Client: The target is an AAA domain protein: MRRYILTGTPGSGKTSIIRLLETMGYLVVEEAATDIITLEQVQGNAEPWKDESFINKIVELQKQRQVQLSALSSEVQIYDRSVFCTYALSKYLGYQPSKDIIEEINRIENEQIYQKTVFFIENLGFCQPSEARKISFEEALCFEHIHEETYKSFGYTCIKIPPGTVIERARKIIGML

The starting minibinder is: GDREISPRQRRAGERFVRALQKFGYSDEGVAFLIYRQFRRFPRRLRRIADKFLRQRLPGVDLDAVLRRANQ

Co-folded model of the target and the binder:
Amino acid sequence: MRRYILTGTPGSGKTSIIRLLETMGYLVVEEAATDIITLEQVQGNAEPWKDESFINKIVELQKQRQVQLSALSSEVQIYDRSVFCTYALSKYLGYQPSKDIIEEINRIENEQIYQKTVFFIENLGFCQPSEARKISFEEALCFEHIHEETYKSFGYTCIKIPPGTVIERARKIIGML
Amino acid sequence: GDREISPRQRRAGERFVRALQKFGYSDEGVAFLIYRQFRRFPRRLRRIADKFLRQRLPGVDLDAVLRRANQ
């Protein structure tokens, strides 16, 4: 089983690339943060990111998706973000990385869960306001930097996928699997 | 072929549900998060997840949860 992390800047077109990869038959483990936000908002919490437990909820769902979906037969799995993105988000939001984040990172390192190549979908020169919070392009670049440095600090190699068509970008990823 | 839940898949599903319940999610929330993960998987895998949830969470209006998860 080879598990690859795919990530990128908000608004980078990552979703379209993932949809194409799924059409080609790759099993993709969905990102946790969007699903947590959606669930919390439906349950009456309009701004779940303001609660310190938000990060721990994301980490728990990411762990359970990784652990439990390992029962599915596949030679390659693609992970739409990871705990390292959650670590970076925690730092961006001004929180100290929680015990849960640190424990999950340790588990991932000890079990060598992911391939060391991380595919990083580069920004398109703007940030779409479809995120759960409004951010400027400068703030998006700051998070992108923290995000990339986080992976590097844990020994990952970020392969940046430059702007291009959805097909061109998906083909670059597939050629490196 | 056979669309039945394997023992391994059932154990994985059970651990998934228990972990989210212990973390504090309602049964509706647990079902939502699982349906969200499977929504774009092949039909065979979606049917397996649906069967598991209907057997494991029979008191939840899973049709309503599934509609919401697919939006």

Consultant: All structures and binding changes here come from computed predictions of each variant's interface, not from measurements.

Client: Does L33D in the binder weaken binding?

Consultant: Yes, it is predicted to weaken it greatly. L33, in helix 2, nestles among the target's D35, I36, L39 and L61, and its backbone hydrogen-bonds to target R65. With aspartate, the binder cannot be placed reliably, probably because this largely greasy site beside an acid suits a negative charge poorly.

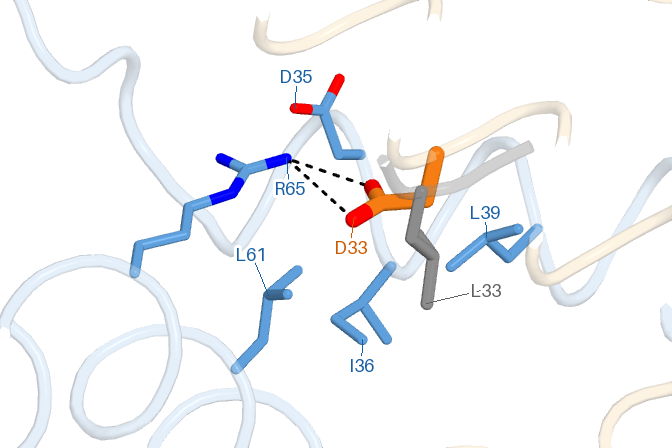
L33D near target D35, I36, L39, L61 and R65, with the old side chain gray, the new one orange and target residues blue. Only one of the repeated predictions is pictured each time, with dashes for its possible hydrogen bonds; the text follows the consensus of the predictions, so the two can differ.

Client: Would R15Q/F16T help or hurt the interaction?

Consultant: Help, in the prediction, making this the best design so far. In helix 1, position 15 only grazes the target either way. F16 lies against target L61, Q64, R65 and Q68, while the smaller threonine keeps Q64, and binder L20 now reaches target L61. Less bulk may let the helix settle differently, but neither mutation can be credited alone.

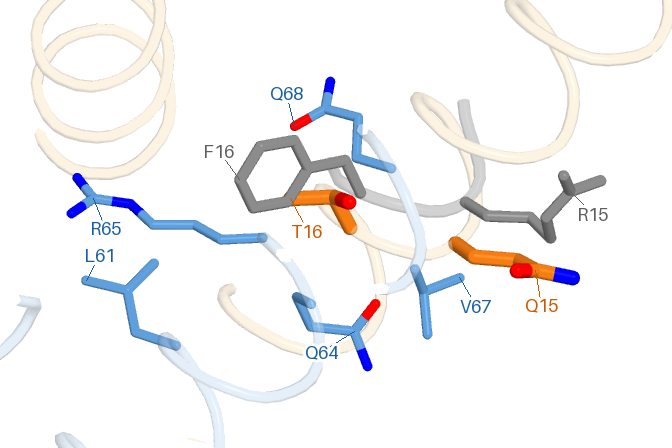
R15Q/F16T with target L61, Q64, R65, V67 and Q68.

Client: Does the R36V/Q37V mutant weaken or strengthen the association?

Consultant: It sharply weakens the modelled association. In helix 2, R36 loses its salt bridge to target D35, and Q37 its hydrogen bond to target Q68. The valines still touch the target, but their side chains can replace neither bond.

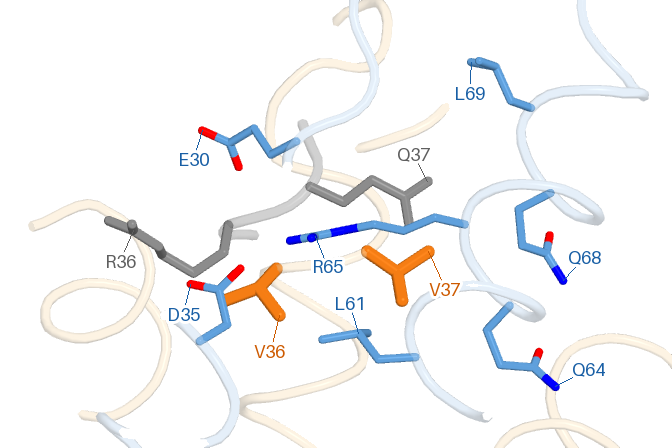
R36V/Q37V with target D35, L61, Q64, R65, Q68 and L69.

Client: Does T16Q weaken binding?

Consultant: No, predicted binding looks unaffected. The side chain trades contact with target Q64 for Q68, apparently an even exchange, so threonine stays.

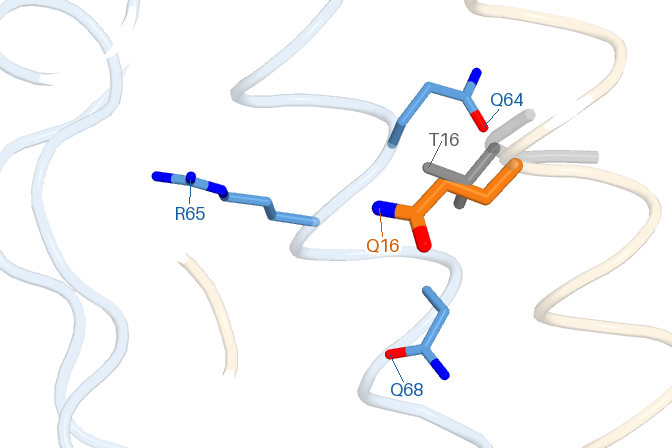
T16Q with target Q64, R65 and Q68.

Client: Would F41S help or hurt?

Consultant: It is predicted to help, and is carried forward. F41, in the loop after helix 2, rests on target L27 and L69, whereas serine merely brushes target E22. Elsewhere, binder Q37 swaps its hydrogen bond to target Q68 for one to the backbone of target V28, and binder Q9 reaches target L72. Removing the ring may let other residues seat better.

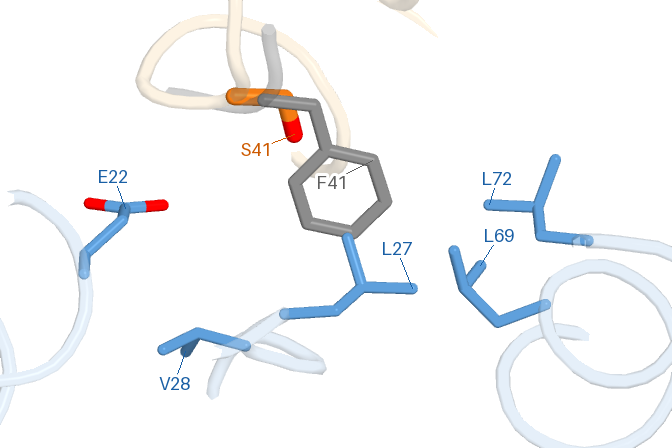
F41S with target E22, L27, V28, L69 and L72.

Client: Does the R8E mutant weaken or strengthen the association?

Consultant: Neither, as modelled, so R8 stays. Both side chains touch target A71 from helix 1, suggesting that charge matters little there.

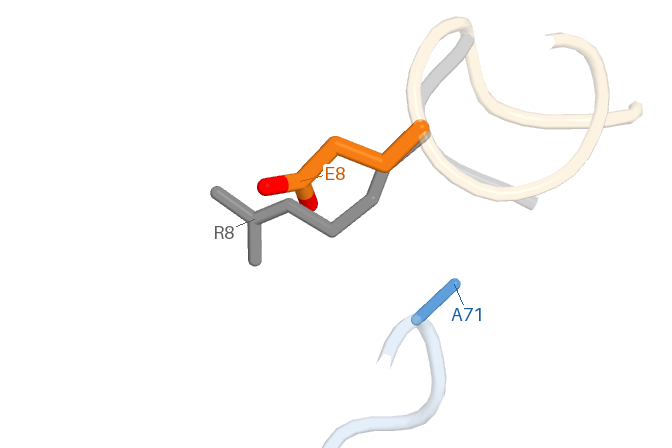
R8E beside target A71.

Client: Does F23H weaken binding?

Consultant: No, computed binding is about the same, and histidine is not kept. F23, late in helix 1, contacts target N56, K57 and E60. Histidine retains only E60, so the phenyl ring's broader contact seems dispensable.

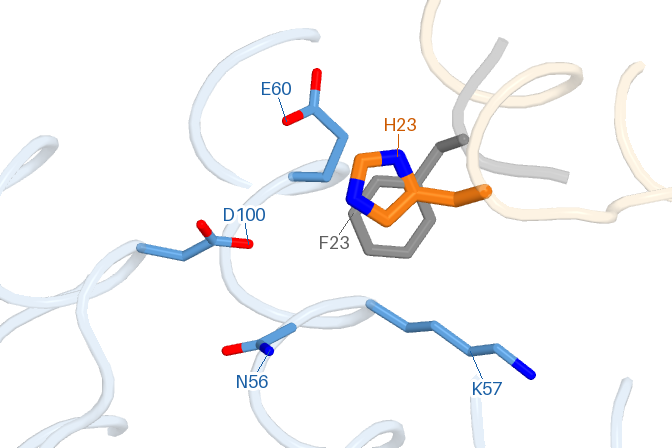
F23H with target N56, K57, E60 and D100.

Client: Would Q37V alone help or hurt?

Consultant: Hurt, according to the prediction. Q37 hydrogen-bonds to the target backbone at V28 and E30 and lies against target V29, R65 and L69. Valine touches only R65, and probably lacks both the reach and the amide this site calls for.

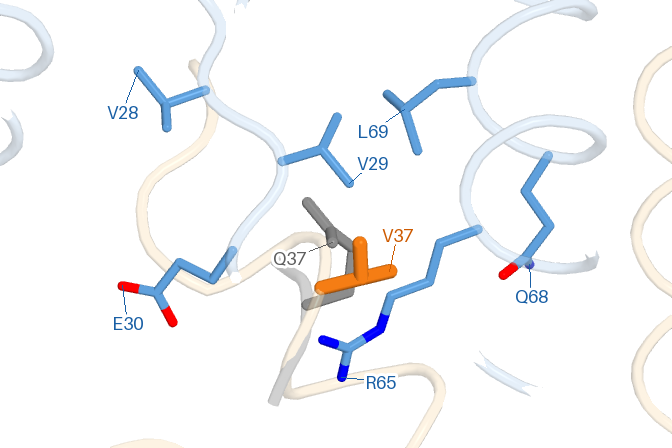
Q37V with target V28, V29, E30, R65 and L69.

Client: Does the F23L mutant weaken or strengthen the association?

Consultant: It strengthens the predicted association and becomes the best design so far. Leucine keeps target K57 and E60 but releases N56. Along helix 1, A12, T16 and A19 gain contact with target V67, Q64 and E60 respectively, although some other contacts go. A compact aliphatic side chain may let the helix fit more snugly.

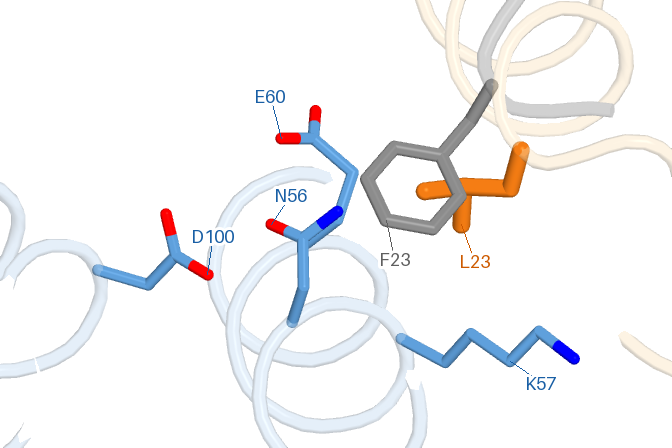
F23L with target N56, K57, E60 and D100.

Client: Does A19L/Y25M weaken binding?

Consultant: Yes, the predicted loss is large. Position 19 touches target E60 and Q64 either way. Y25, in the loop after helix 1, sits against target I36, L39, E40 and K57 and hydrogen-bonds to E40, whereas methionine keeps only K57. That is the likelier cause, though the added bulk at 19 could contribute.

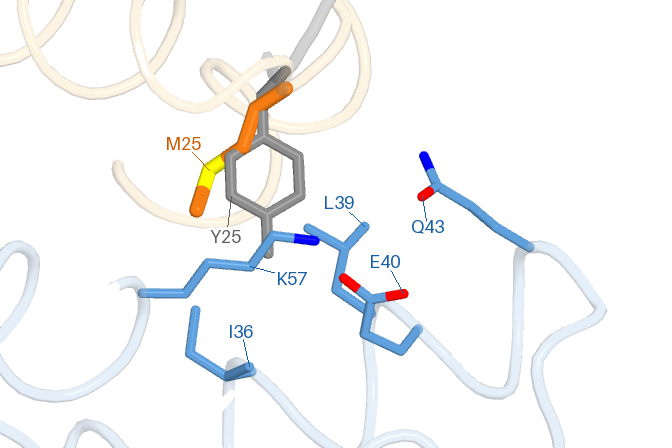
Y25M with target I36, L39, E40, Q43 and K57.

Client: Would R8A help or hurt?

Consultant: Neither, really, in the prediction, so R8 remains. Alanine gives up a hydrogen bond to the backbone of target S70 and most contact with target A71, suggesting that these add little.

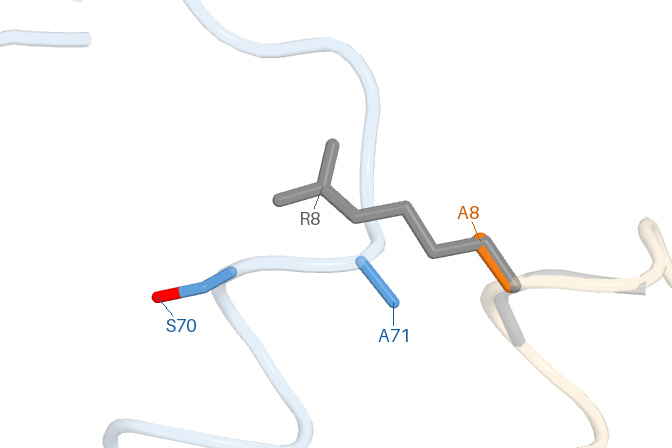
R8A with target S70 and A71.

Client: Does the R36K mutant weaken or strengthen the association?

Consultant: It is expected to do neither. Lysine preserves the contact and salt bridge with target D35, so either positive side chain seems to serve. Arginine stays.

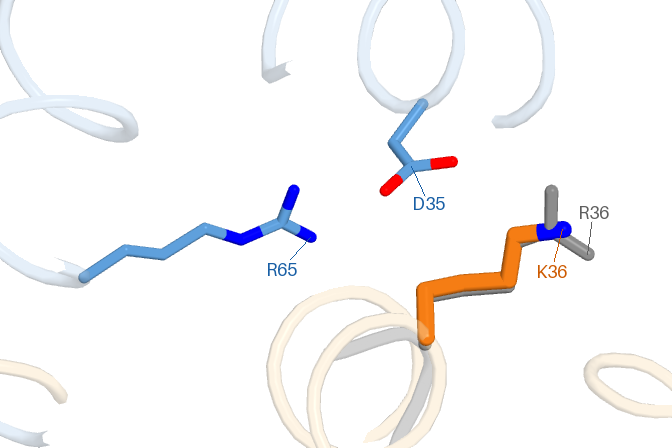
R36K with target D35 and R65.

Client: Does Q9F/L23R weaken binding?

Consultant: No, modelled binding hardly changes, and neither mutation is kept. In helix 1, phenylalanine adds target Q68 to the A71 and L72 contacts that glutamine makes. R23 forms salt bridges with target E60 and D100 but leaves K57, and binder Y25 loses its packing against target E40. Gains and losses may cancel.

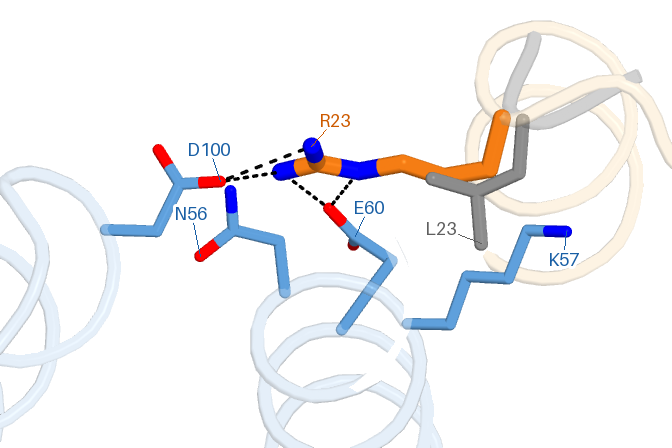
L23R with target N56, K57, E60 and D100.

Client: Would L20F/Y25M help or hurt?

Consultant: Hurt badly, the prediction says. In helix 1, phenylalanine keeps leucine's contact with target L61 and adds E60. M25 touches target L39 and K57 but loses I36 and E40, hydrogen bond included, while binder R8 and Q9 leave target A71. Suspicion again falls on Y25M, though it is not isolated here either.

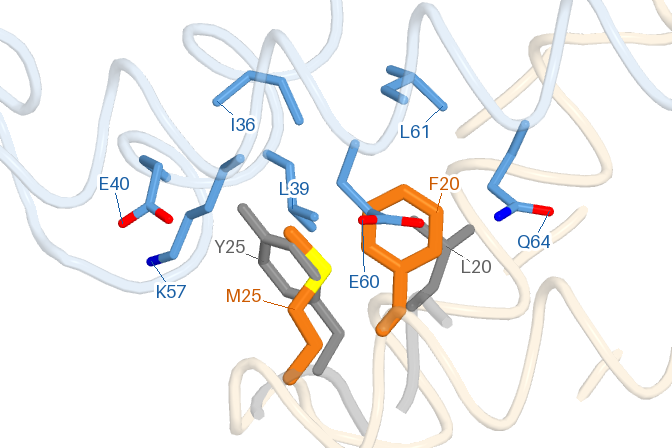
L20F/Y25M with target I36, L39, E40, K57, E60 and L61.

Client: Does the Q9E mutant weaken or strengthen the association?

Consultant: Neither, as computed, so Q9 stays. Glutamate has much the same shape and touches the same uncharged target residues, A71 and L72.

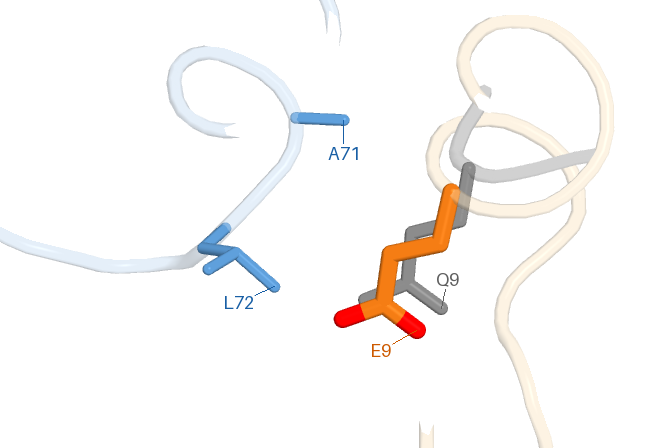
Q9E with target A71 and L72.

Client: Does T16Q weaken binding now that the binder carries S41 and L23?

Consultant: Yes, this time it is predicted to. Glutamine keeps target Q64 and adds a hydrogen bond to target Q68, and binder R39 and R40 gain salt bridges to target E30. However, binder Q37 loses its hold on target V28 and V29. The V28 backbone bond is absent from the earlier design that tolerates T16Q, which may explain the difference.

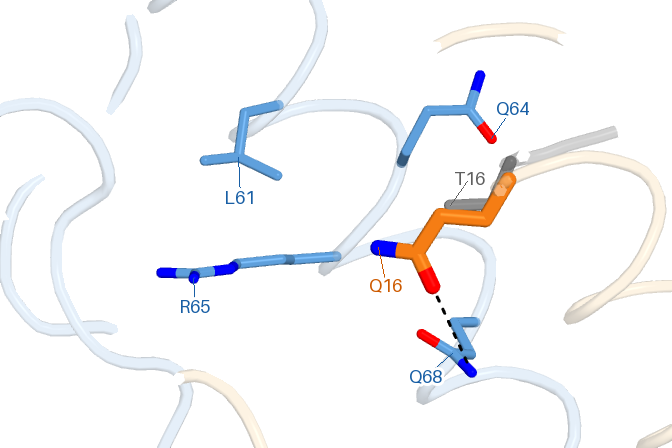
T16Q with target L61, Q64, R65 and Q68.

Client: Would Y25Q help or hurt?

Consultant: It hurts predicted binding. Glutamine only skims target L39, E40, Q43 and K57, losing tyrosine's close packing and its hydrogen bond to E40. A polar group without the ring appears insufficient.

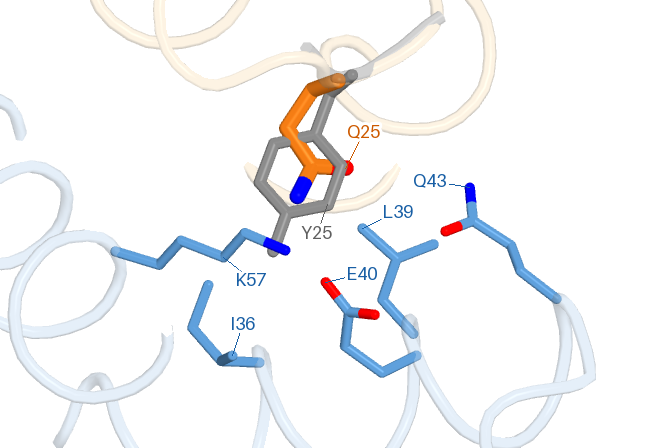
Y25Q with target I36, L39, E40, Q43 and K57.

Client: Does the Y25F/F38Y mutant weaken or strengthen the association?

Consultant: It greatly weakens the computed association. F25 keeps target I36, L39 and K57 but has no hydroxyl to bond with E40. In helix 2, F38 touches target Q68 and L69, and tyrosine keeps only L69. Binder Q9 also loses target A71 and L72. The hydroxyl removed, the hydroxyl added, or both could be responsible.

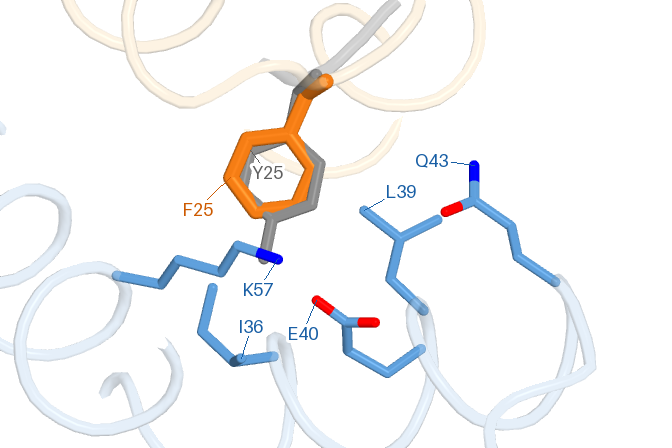
Y25F with target I36, L39, E40, Q43 and K57.

Client: Which design is best overall?

Consultant: The R15Q/F16T/F23L/F41S design, predicted to bind far better than the start and with a confidently modelled interface: GDREISPRQRRAGEQTVRALQKLGYSDEGVAFLIYRQFRRSPRRLRRIADKFLRQRLPGVDLDAVLRRANQ

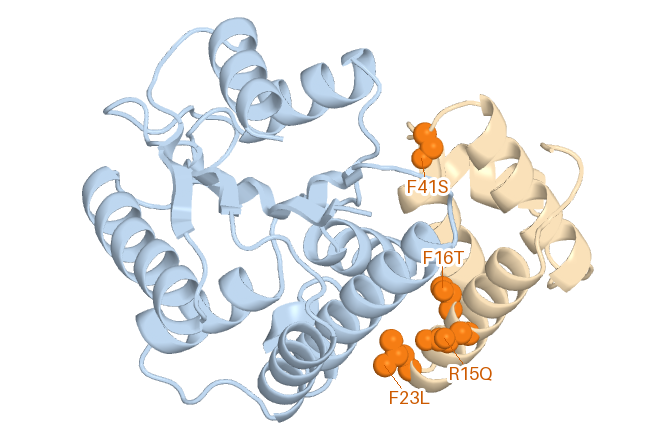
The final complex, with the target pale blue, the binder pale orange and side chains that differ from the start as orange spheres.

Client: What does this target want from a binder?

Consultant: The predictions favor leucine at binder position 33 against the target's greasy I36, L39 and L61, tyrosine at 25 to cover part of that patch and bond with target E40, and glutamine at 37 to reach the target backbone at V28 and E30. Arginine or lysine at 36 pairs with target D35.

Around these, they favor modest side chains on the binder: leucine at 23, serine at 41, and threonine at 16 alongside Q15. Positions 8 and 9 tolerate varied chemistry. They argue against aspartate at 33, valine at 37 and replacing Y25, and suggest that extra contacts elsewhere are a poor trade when they loosen Y25 or Q37.